# A nanobody against a cupin barrel protein

How do you grip a surface where charged side chains sit right beside greasy ones? Covering a hydrophobic group releases water favorably, but covering a charge carries a cost that a partner must repay. That was the problem posed by our target, a Cupin 2 conserved barrel domain-containing protein. Everything I say about it, structures and binding outcomes alike, was computed rather than measured.

The target sequence: MKKPFRYFKDLRGEIQKFSCKGAEFNLIFTKKGAYRSGDVHKSAQYDIILKGGFEITMRKGKKNVKIRAGKNRLVVIPKNTPHLFRAMKDSVMIEWWDGKFEAAYYMPYRKIVEESIARAKKGR

The starting nanobody: QVQLQESGGGLVQAGGSLRLSCAASGNISSTYSMGWYRQAPGKEREFVAAIGWSGDTLYADSVKGRFTISRDNAKNTVYLQMNSLKPEDTAVYYCASPREFYWGQGTQVTVSS

Predicted complex (target, then binder):
């Protein structure tokens, strides 16, 4: 059994990062109400919800498109599609890409993520 | 792999200015966004500023109007211009890539009254 090669934790939960045969994937734990992502990838992103559920916002053209995904659903984020995840309850997902991991911020969504983290810190 | 190195920290009097740099191995400015975060003694790391792929920016409320993030793609370097510095800006400043995959070692900024 391989350990994650990177591990990140904050008030939202944690991300465990794995690599196998050159593929990178994340196991992501997210507390209810927390936001993740606010970014975009050149590769398609795949997320399977293992526990809980997410509201997922995608920027398609000039529209924000929202979907909700719960346990045992495969979410596909097309390449070059900015996306934002909000946990509707304590949630776990596994996430990977059809290429090497790379990312850029999409600031309209990243602003939501960073402001949410800042508010949570102030309420502590 | 991306490696990040911050520089430009130091001791400065309140009201002064500093420019921080984050040099990246690889073409981080064309492939990755970058963010600046800071951590004061005994406090949690907090967001300062970020710059996106298209050059758009985001700032924490506490630094808006005083700090400017920018980049130089030819040098693979992201900058944080810090003006009108205050003692509460005293912290170790870190640059980081998205998804917190890579962090720099940090550079100390100390603002004396």
């Amino acid at each position: 059994m391989k350990k994650p090669f990177r591990y990140f934790k904050d008030l939202r939960g944690e991300i465990q990062k794995f690599s196998c045969k050159g593929a990178e994937f994340n196991l992501i734990f997210t507390k209810k109400g927390a936001y993740r992502s606010g970014d975009v990838h050149k590769s398609a992103q795949y997320d399977i919800i293992l526990k809980g559920g997410f509201e997922i916002t995608m920027r398609k053209g000039k529209k924000n498109v929202k979907i909700r995904a719960g346990k045992n659903r495969l979410v596909v984020i097309p390449k070059n599609t900015p996306h934002l995840f909000r946990a509707m309850k304590d949630s776990v997902m596994i996430e990977w890409w059809d290429g090497k991991f790379e990312a850029a911020y999409y600031m309209p969504y990243r602003k939501i993520v960073e402001e949410s983290i800042a508010r949570a810190k102030k309420g502590r | 792999q991306v490696q990040l190195q911050e520089s430009g920290g130091g001791l400065v009097q309140a009201g002064g200015s500093l420019r921080l740099s984050c040099a990246a191995s690889g073409n981080i400015s064309s492939t990755y966004s970058m963010g600046w975060y800071r951590q004061a003694p005994g406090k949690e790391r907090e967001f300062v500023a970020a710059i996106g792929w298209s050059g758009d920016t985001l700032y924490a409320d506490s630094v808006k109007g005083r700090f400017t993030i920018s980049r130089d793609n030819a040098k693979n370097t992201v900058y944080l211009q810090m003006n009108s510095l205050k003692p509460e800006d005293t912290a170790v400043y870190y640059c980081a890539s998205p998804r917190e995959f890579y962090w720099g070692q940090g550079t100390q900024v100390t603002v004396s009254s």

I number each chain sequentially, without an antibody numbering scheme. Substitutions always refer to the binder, and each variant was made from the best design at that point, the current lead.

## Across the binding loops

Let's begin in CDR2. The D56G form of the binder was predicted to grip the target about as tightly as the starting design. Binder Asp56 had rested against target Met107, whereas glycine made no lasting contact. The pose shifted, and binder Tyr102 picked up target Phe8, which may have offset the loss. Asp56 stayed.

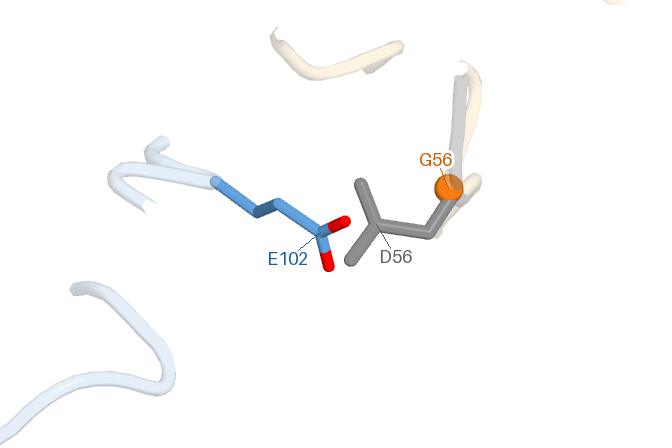
D56G near target Glu102, with the old binder laid onto the new pose, the old side chain gray, the new one orange and target residues blue. Each close-up shows one of several predicted models, with close polar atoms joined by dashes; the discussion ignores those that don't recur across predictions.

So, the R99G variant versus the current lead: it was predicted to bind far tighter. Binder Arg99, in CDR3, had looked valuable, with salt bridges to target Asp39 and Glu95, hydrogen bonds to Ser37 and Gln45, and packing on Phe101. Glycine only grazed target Asp39 and Phe101. But the binder resettled, bringing its own Phe101 onto target Ile15, its Tyr102 onto target Phe101, and its Trp103 onto target Phe8. My inference is that accommodating the long, charged arginine had kept its neighbors from packing well. This became the lead.

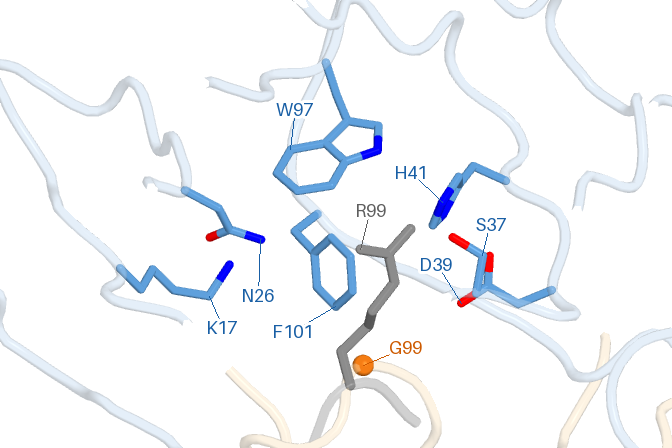
R99G, with target residues including Ser37, Asp39 and Phe101.

By the model's reckoning, the M34V variant was about as good a binder as the current lead. Methionine and valine at this CDR1 position both just brushed target Tyr105. A hydrogen bond from binder Tyr37 to that tyrosine appeared, to no evident benefit, and Met34 was retained.

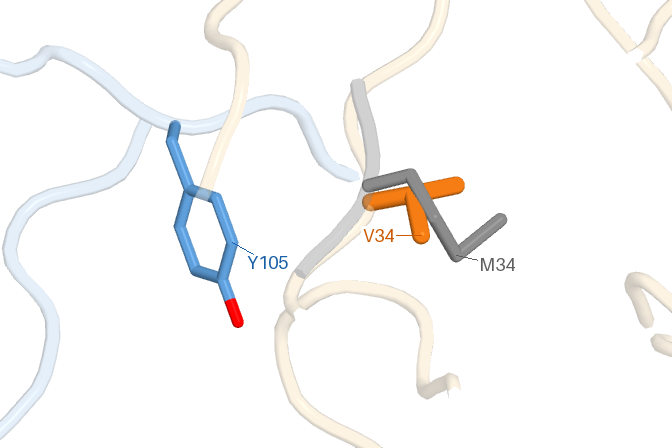
M34V beside target Tyr105.

## CDR3 and the target's arginines

With S30A, G99F and E100P together, the predicted affinity fell steeply. Binder Glu100 had formed salt bridges with target Arg12, Arg36 and Arg110, and proline kept only its packing on target Phe8. The new Phe99 reached target Ile15 and Phe101, but the pose moved and binder Pro98 left target Ala104. In CDR1, Ala30 gave up a faint touch on target Lys42. Lost charge pairing and renewed bulk at 99 were both plausible causes, and none of these substitutions was kept.

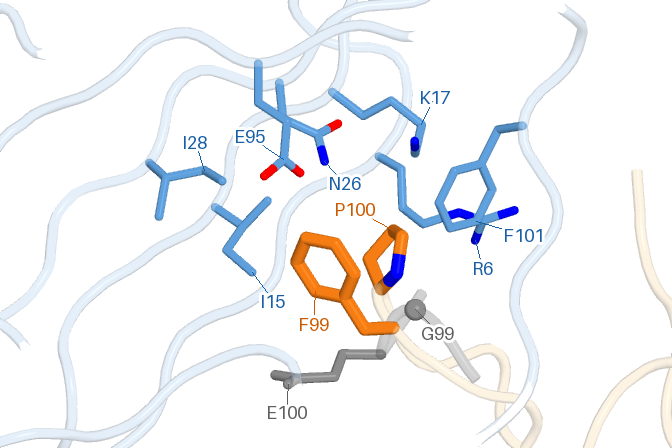
E100P and G99F, with target residues including Ile15, Lys17 and Phe101.

With P98G and E100R in place, predicted binding fell a long way. Binder Pro98 had lain against target Ala103, Ala104 and Tyr105, and glycine held none of them. Arg100 put a positive charge beside target Arg110, where glutamate had offered attraction. Farther off, binder Leu58 lost target Glu114. Either a looser loop or charge repulsion could have done the damage, and the lead stood.

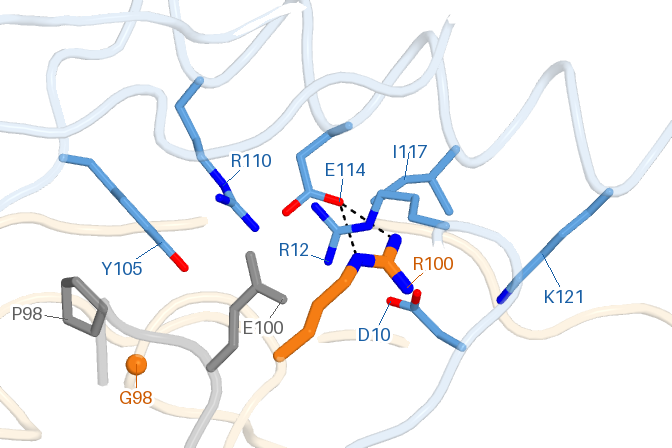
E100R and P98G, with target residues including Arg12, Tyr105 and Arg110.

The variant with S29L, P98F and Y102V was built from that same lead. Toward the target, it was predicted to be much the weaker binder, and it was dropped. The model found no reliable placement, so I can only tell you what was replaced. Binder Ser29 had skimmed target Lys42 and Glu102, Pro98 had fitted against the target's Ala103 to Tyr105 stretch, and Tyr102 had leaned on target Arg6 and Phe101. Phenylalanine may have been too big for the proline's place, but this variant could not establish that.

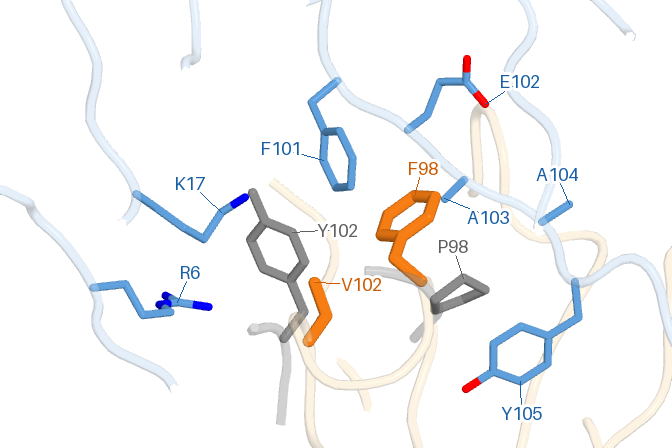
P98F and Y102V, with target residues including Arg6, Phe101, Ala104 and Tyr105.

## CDR2, the target helix and the nearby strands

The L58D form of the binder was expected to grip the target far less tightly. Binder Leu58, in CDR2, had packed on Lys111 and Glu114 of a target helix. Aspartate kept only the lysine, and binder Ser33 also slipped off target Ala104. Remember that lysine and glutamate have hydrocarbon stems. Leucine probably covered those, whereas aspartate was shorter and carried the same charge as Glu114. Leu58 stayed.

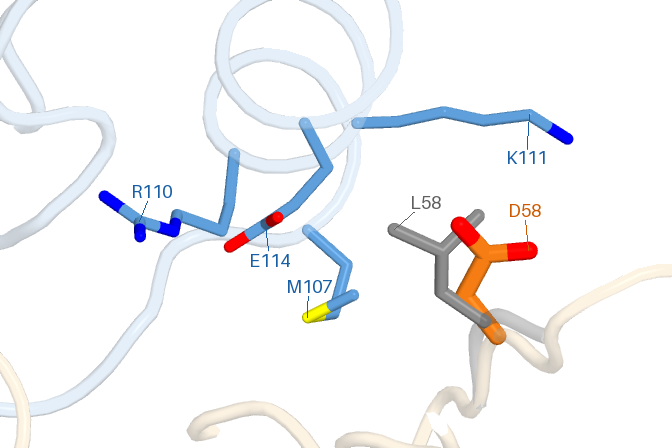
L58D facing target Met107, Arg110, Lys111 and Glu114.

So, I28V with G52D versus the current lead: the variant was predicted to bind tighter, and it took over. Neither residue at CDR1 position 28 had a persistent contact. In CDR2, Asp52 packed on target Met107, which glycine had hardly reached, and binder Tyr32 gained packing and a hydrogen bond with target Lys42. These gains may have outweighed the losses, as binder Asp56 left target Met107, Tyr102 left Arg6, and Trp103 left Phe8. Neither substitution could be credited alone.

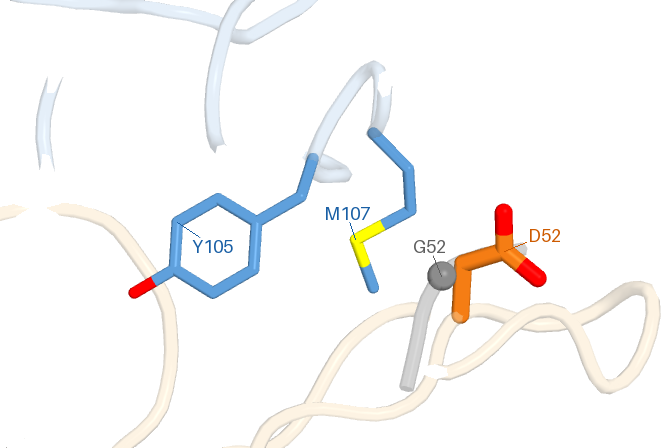
G52D beside target Tyr105 and Met107.

By the model's reckoning, the F101T variant was a weaker binder than this new lead. The binder's Phe101, in CDR3, had spread across target Arg6, Tyr7, Phe8, Ile15 and Lys17, and the smaller threonine lost the aromatic residues. Binder Tyr37 gained a hydrogen bond to target Arg110, Glu100 a salt bridge to Arg36, and Tyr102 a contact with Arg6. In this background those apparently did not repay the lost packing, so the phenylalanine stayed.

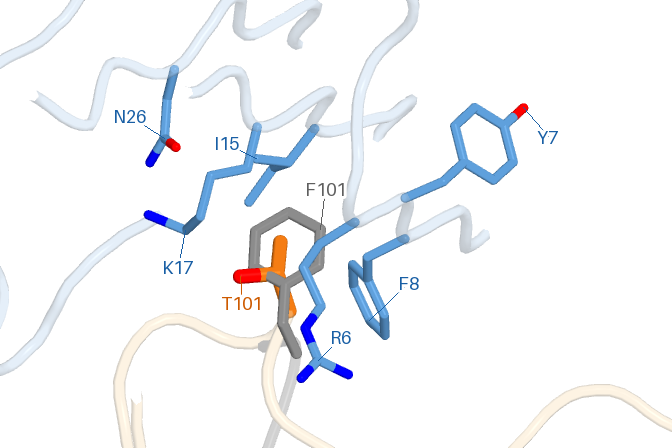
F101T, with target residues including Arg6, Tyr7, Phe8, Ile15 and Lys17.

With I51A and D52L in CDR2, the modelled affinity dropped sharply. Ala51 lost a marginal contact with target Met107, and Leu52 lay against target Lys42 and Glu102 instead of that methionine. In the shifted pose, binder Tyr32 let go of target Lys42, and Ser33 of Ala104. The pair may have reshaped the loop and unseated its neighbors. It was not carried forward.

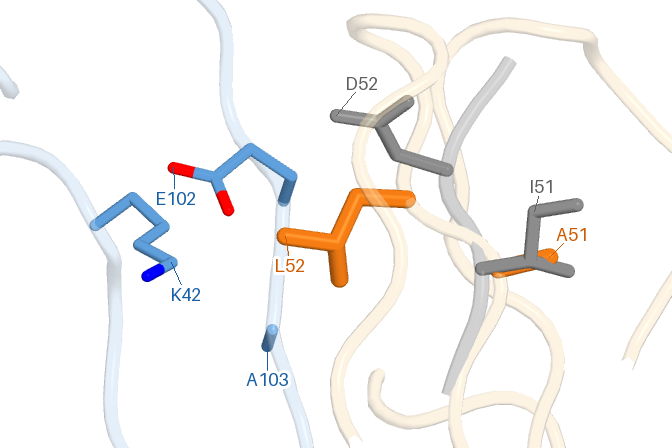
D52L and I51A near target Lys42, Glu102 and Ala103, with the old binder laid onto the new pose.

With T31I, D52G and F101T in place, predicted binding rose, and this variant became the lead. CDR1 position 31 had no stable contact before or after, Gly52 again barely reached target Tyr105 and Met107, and Thr101 again gave up target Tyr7 and Phe8. The gains lay elsewhere. Binder Trp53 made a backbone-to-backbone hydrogen bond with target Tyr105, Asp56 returned to target Met107, and Gln1 met target Phe5, although binder Ser33 lost its packing on Tyr105. Notice that F101T had hurt on its own. Either its effect depended on its neighbors, or the other substitutions more than covered its cost.

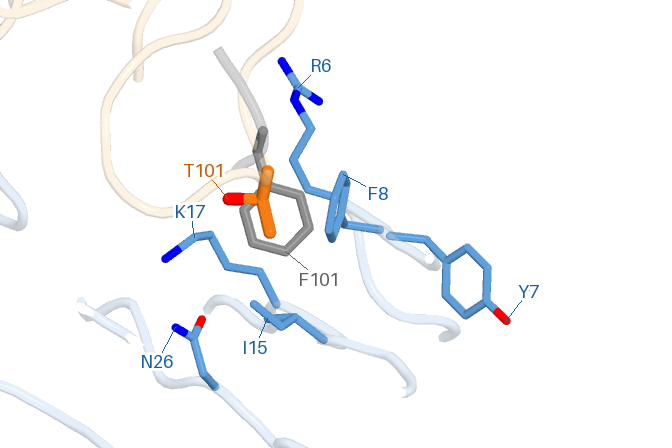
F101T in the combined variant, with target residues including Arg6, Phe8, Ile15 and Lys17.

The variant with L58N and T101F was built from this lead. Toward the target, it was the weaker binder in the prediction. The restored phenylalanine recovered target Tyr7 and Phe8, while Asn58 kept target Met107 and Lys111 but lost Glu114. Binder Tyr37 gained packing on target Glu114, and Glu100 on Ile15. However, Glu100 lost its salt bridge to target Arg36, Gln1 left Phe5, and Tyr102 left Lys17. A polar residue at 58 was a reasonable suspect, given L58D, but was not isolated here. The lead was unchanged.

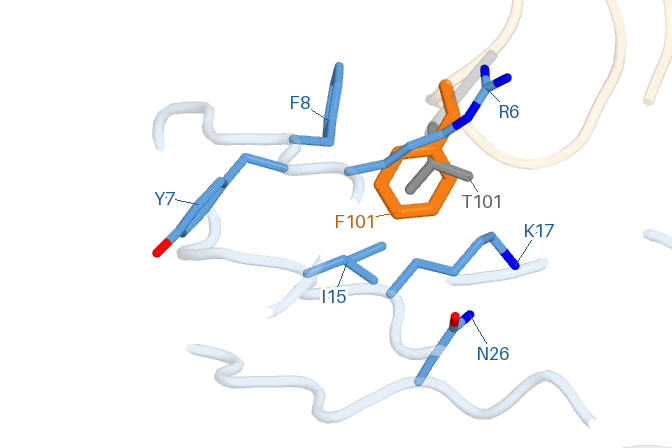
T101F, with target residues including Tyr7, Phe8, Ile15 and Lys17.

## CDR3 and CDR1 along the target loop

The P98W form of the binder was predicted to grip the target far less tightly, with no trustworthy pose. This time, position 98 changed alone. I infer that the compact proline both braced CDR3 and fitted against target Ala103, Ala104 and Tyr105, jobs that a bulky indole could not do. Pro98 stayed.

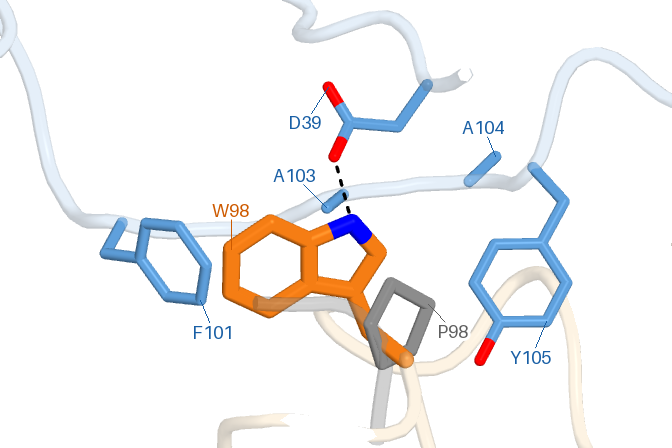
P98W, with target residues including Ala103, Ala104 and Tyr105.

So, Y102W versus the current lead: the variant was expected to bind more weakly. Binder Tyr102 had packed on target Arg6, Lys17 and Phe101 and hydrogen-bonded to Glu24. Tryptophan kept only Arg6, though binder Ser33 regained target Tyr105. The site seemed to suit tyrosine's smaller ring and its hydroxyl, so tyrosine remained.

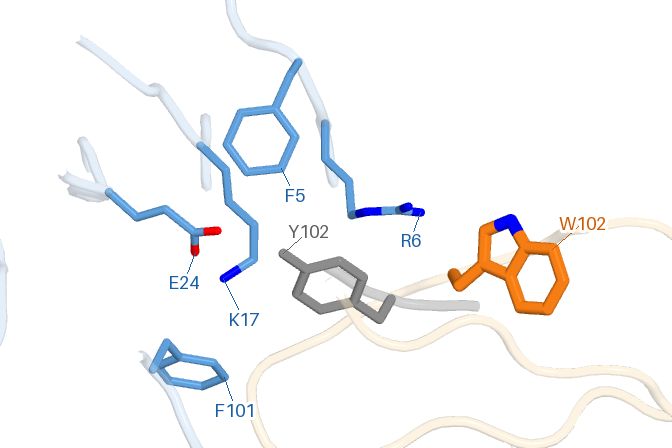
Y102W, with target residues including Arg6, Lys17, Glu24 and Phe101.

By the model's reckoning, the variant with N27A and L58I was a weaker binder than the current lead. Binder Asn27, in CDR1, had hydrogen-bonded to the backbone of target Phe101, which alanine's methyl group could not do. Ile58 kept leucine's partners, target Met107, Lys111 and Glu114. That pointed toward the missing hydrogen bond, although isoleucine's different branching might also have mattered. Neither was adopted.

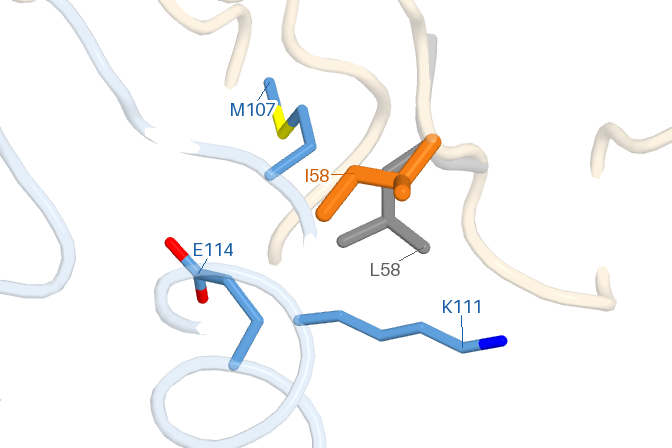
L58I against target Met107, Lys111 and Glu114.

With S33A and G52K, the predicted affinity fell heavily, and the model could not settle on a pose. Binder Ser33 had packed on target Ala104 and hydrogen-bonded to the backbone of Tyr105. Alanine removed its hydroxyl, while lysine put a long, charged chain where Gly52 had just skirted target Tyr105 and Met107. Either could have been responsible, and both were discarded.

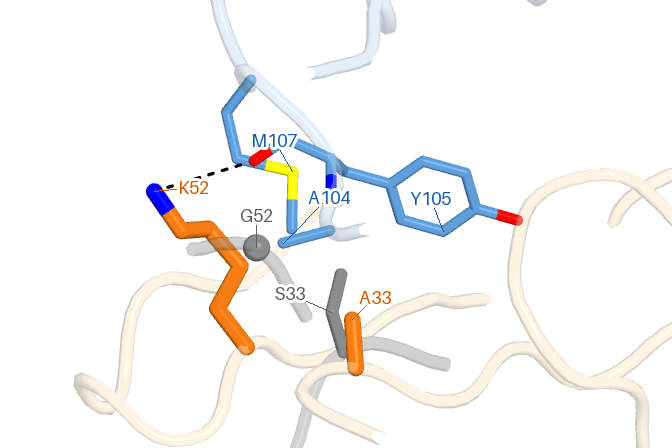
S33A and G52K, with target Ala104, Tyr105 and Met107.

## The whole interface

The best design was therefore the lead obtained with T31I, D52G and F101T. It differed from the start by I28V, T31I, R99G and F101T, and was predicted to bind far better, with a confidently modelled interface.

Its sequence: QVQLQESGGGLVQAGGSLRLSCAASGNVSSIYSMGWYRQAPGKEREFVAAIGWSGDTLYADSVKGRFTISRDNAKNTVYLQMNSLKPEDTAVYYCASPGETYWGQGTQVTVSS

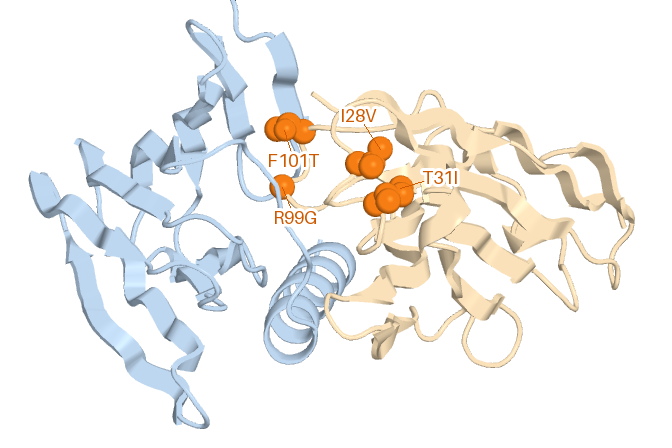
The final complex, with the target pale blue, the binder pale orange and the side chains that differ from the start as orange spheres.

So what did this target want? Along its Phe101 to Tyr105 loop, the predictions favored a compact proline at binder position 98 and glycine at 99. The best design also hydrogen-bonded to that loop's backbone through binder Asn27, Ser33 and Trp53. Among the target's arginines, the predictions pointed to an acidic residue at binder position 100, though it was never changed alone. They favored tyrosine at binder position 102, beside target Lys17 and Glu24, and hydrophobic leucine at 58, against the helix. Framework residues Tyr37, Phe47, Glu44 and Arg45 of the binder also made contacts, but went untested.

Binder positions 52 and 101 depended on context, with glycine or aspartate at the first and phenylalanine or threonine at the second all appearing in leads. The predictions argued against large aromatics at 98, arginine at 99, aspartate at 58 and tryptophan at 102. Less directly, they warned against positive charge at 100, and leucine or lysine at 52. Above all, they favored side chains that let the whole loop settle, even at the price of attractive-looking salt bridges.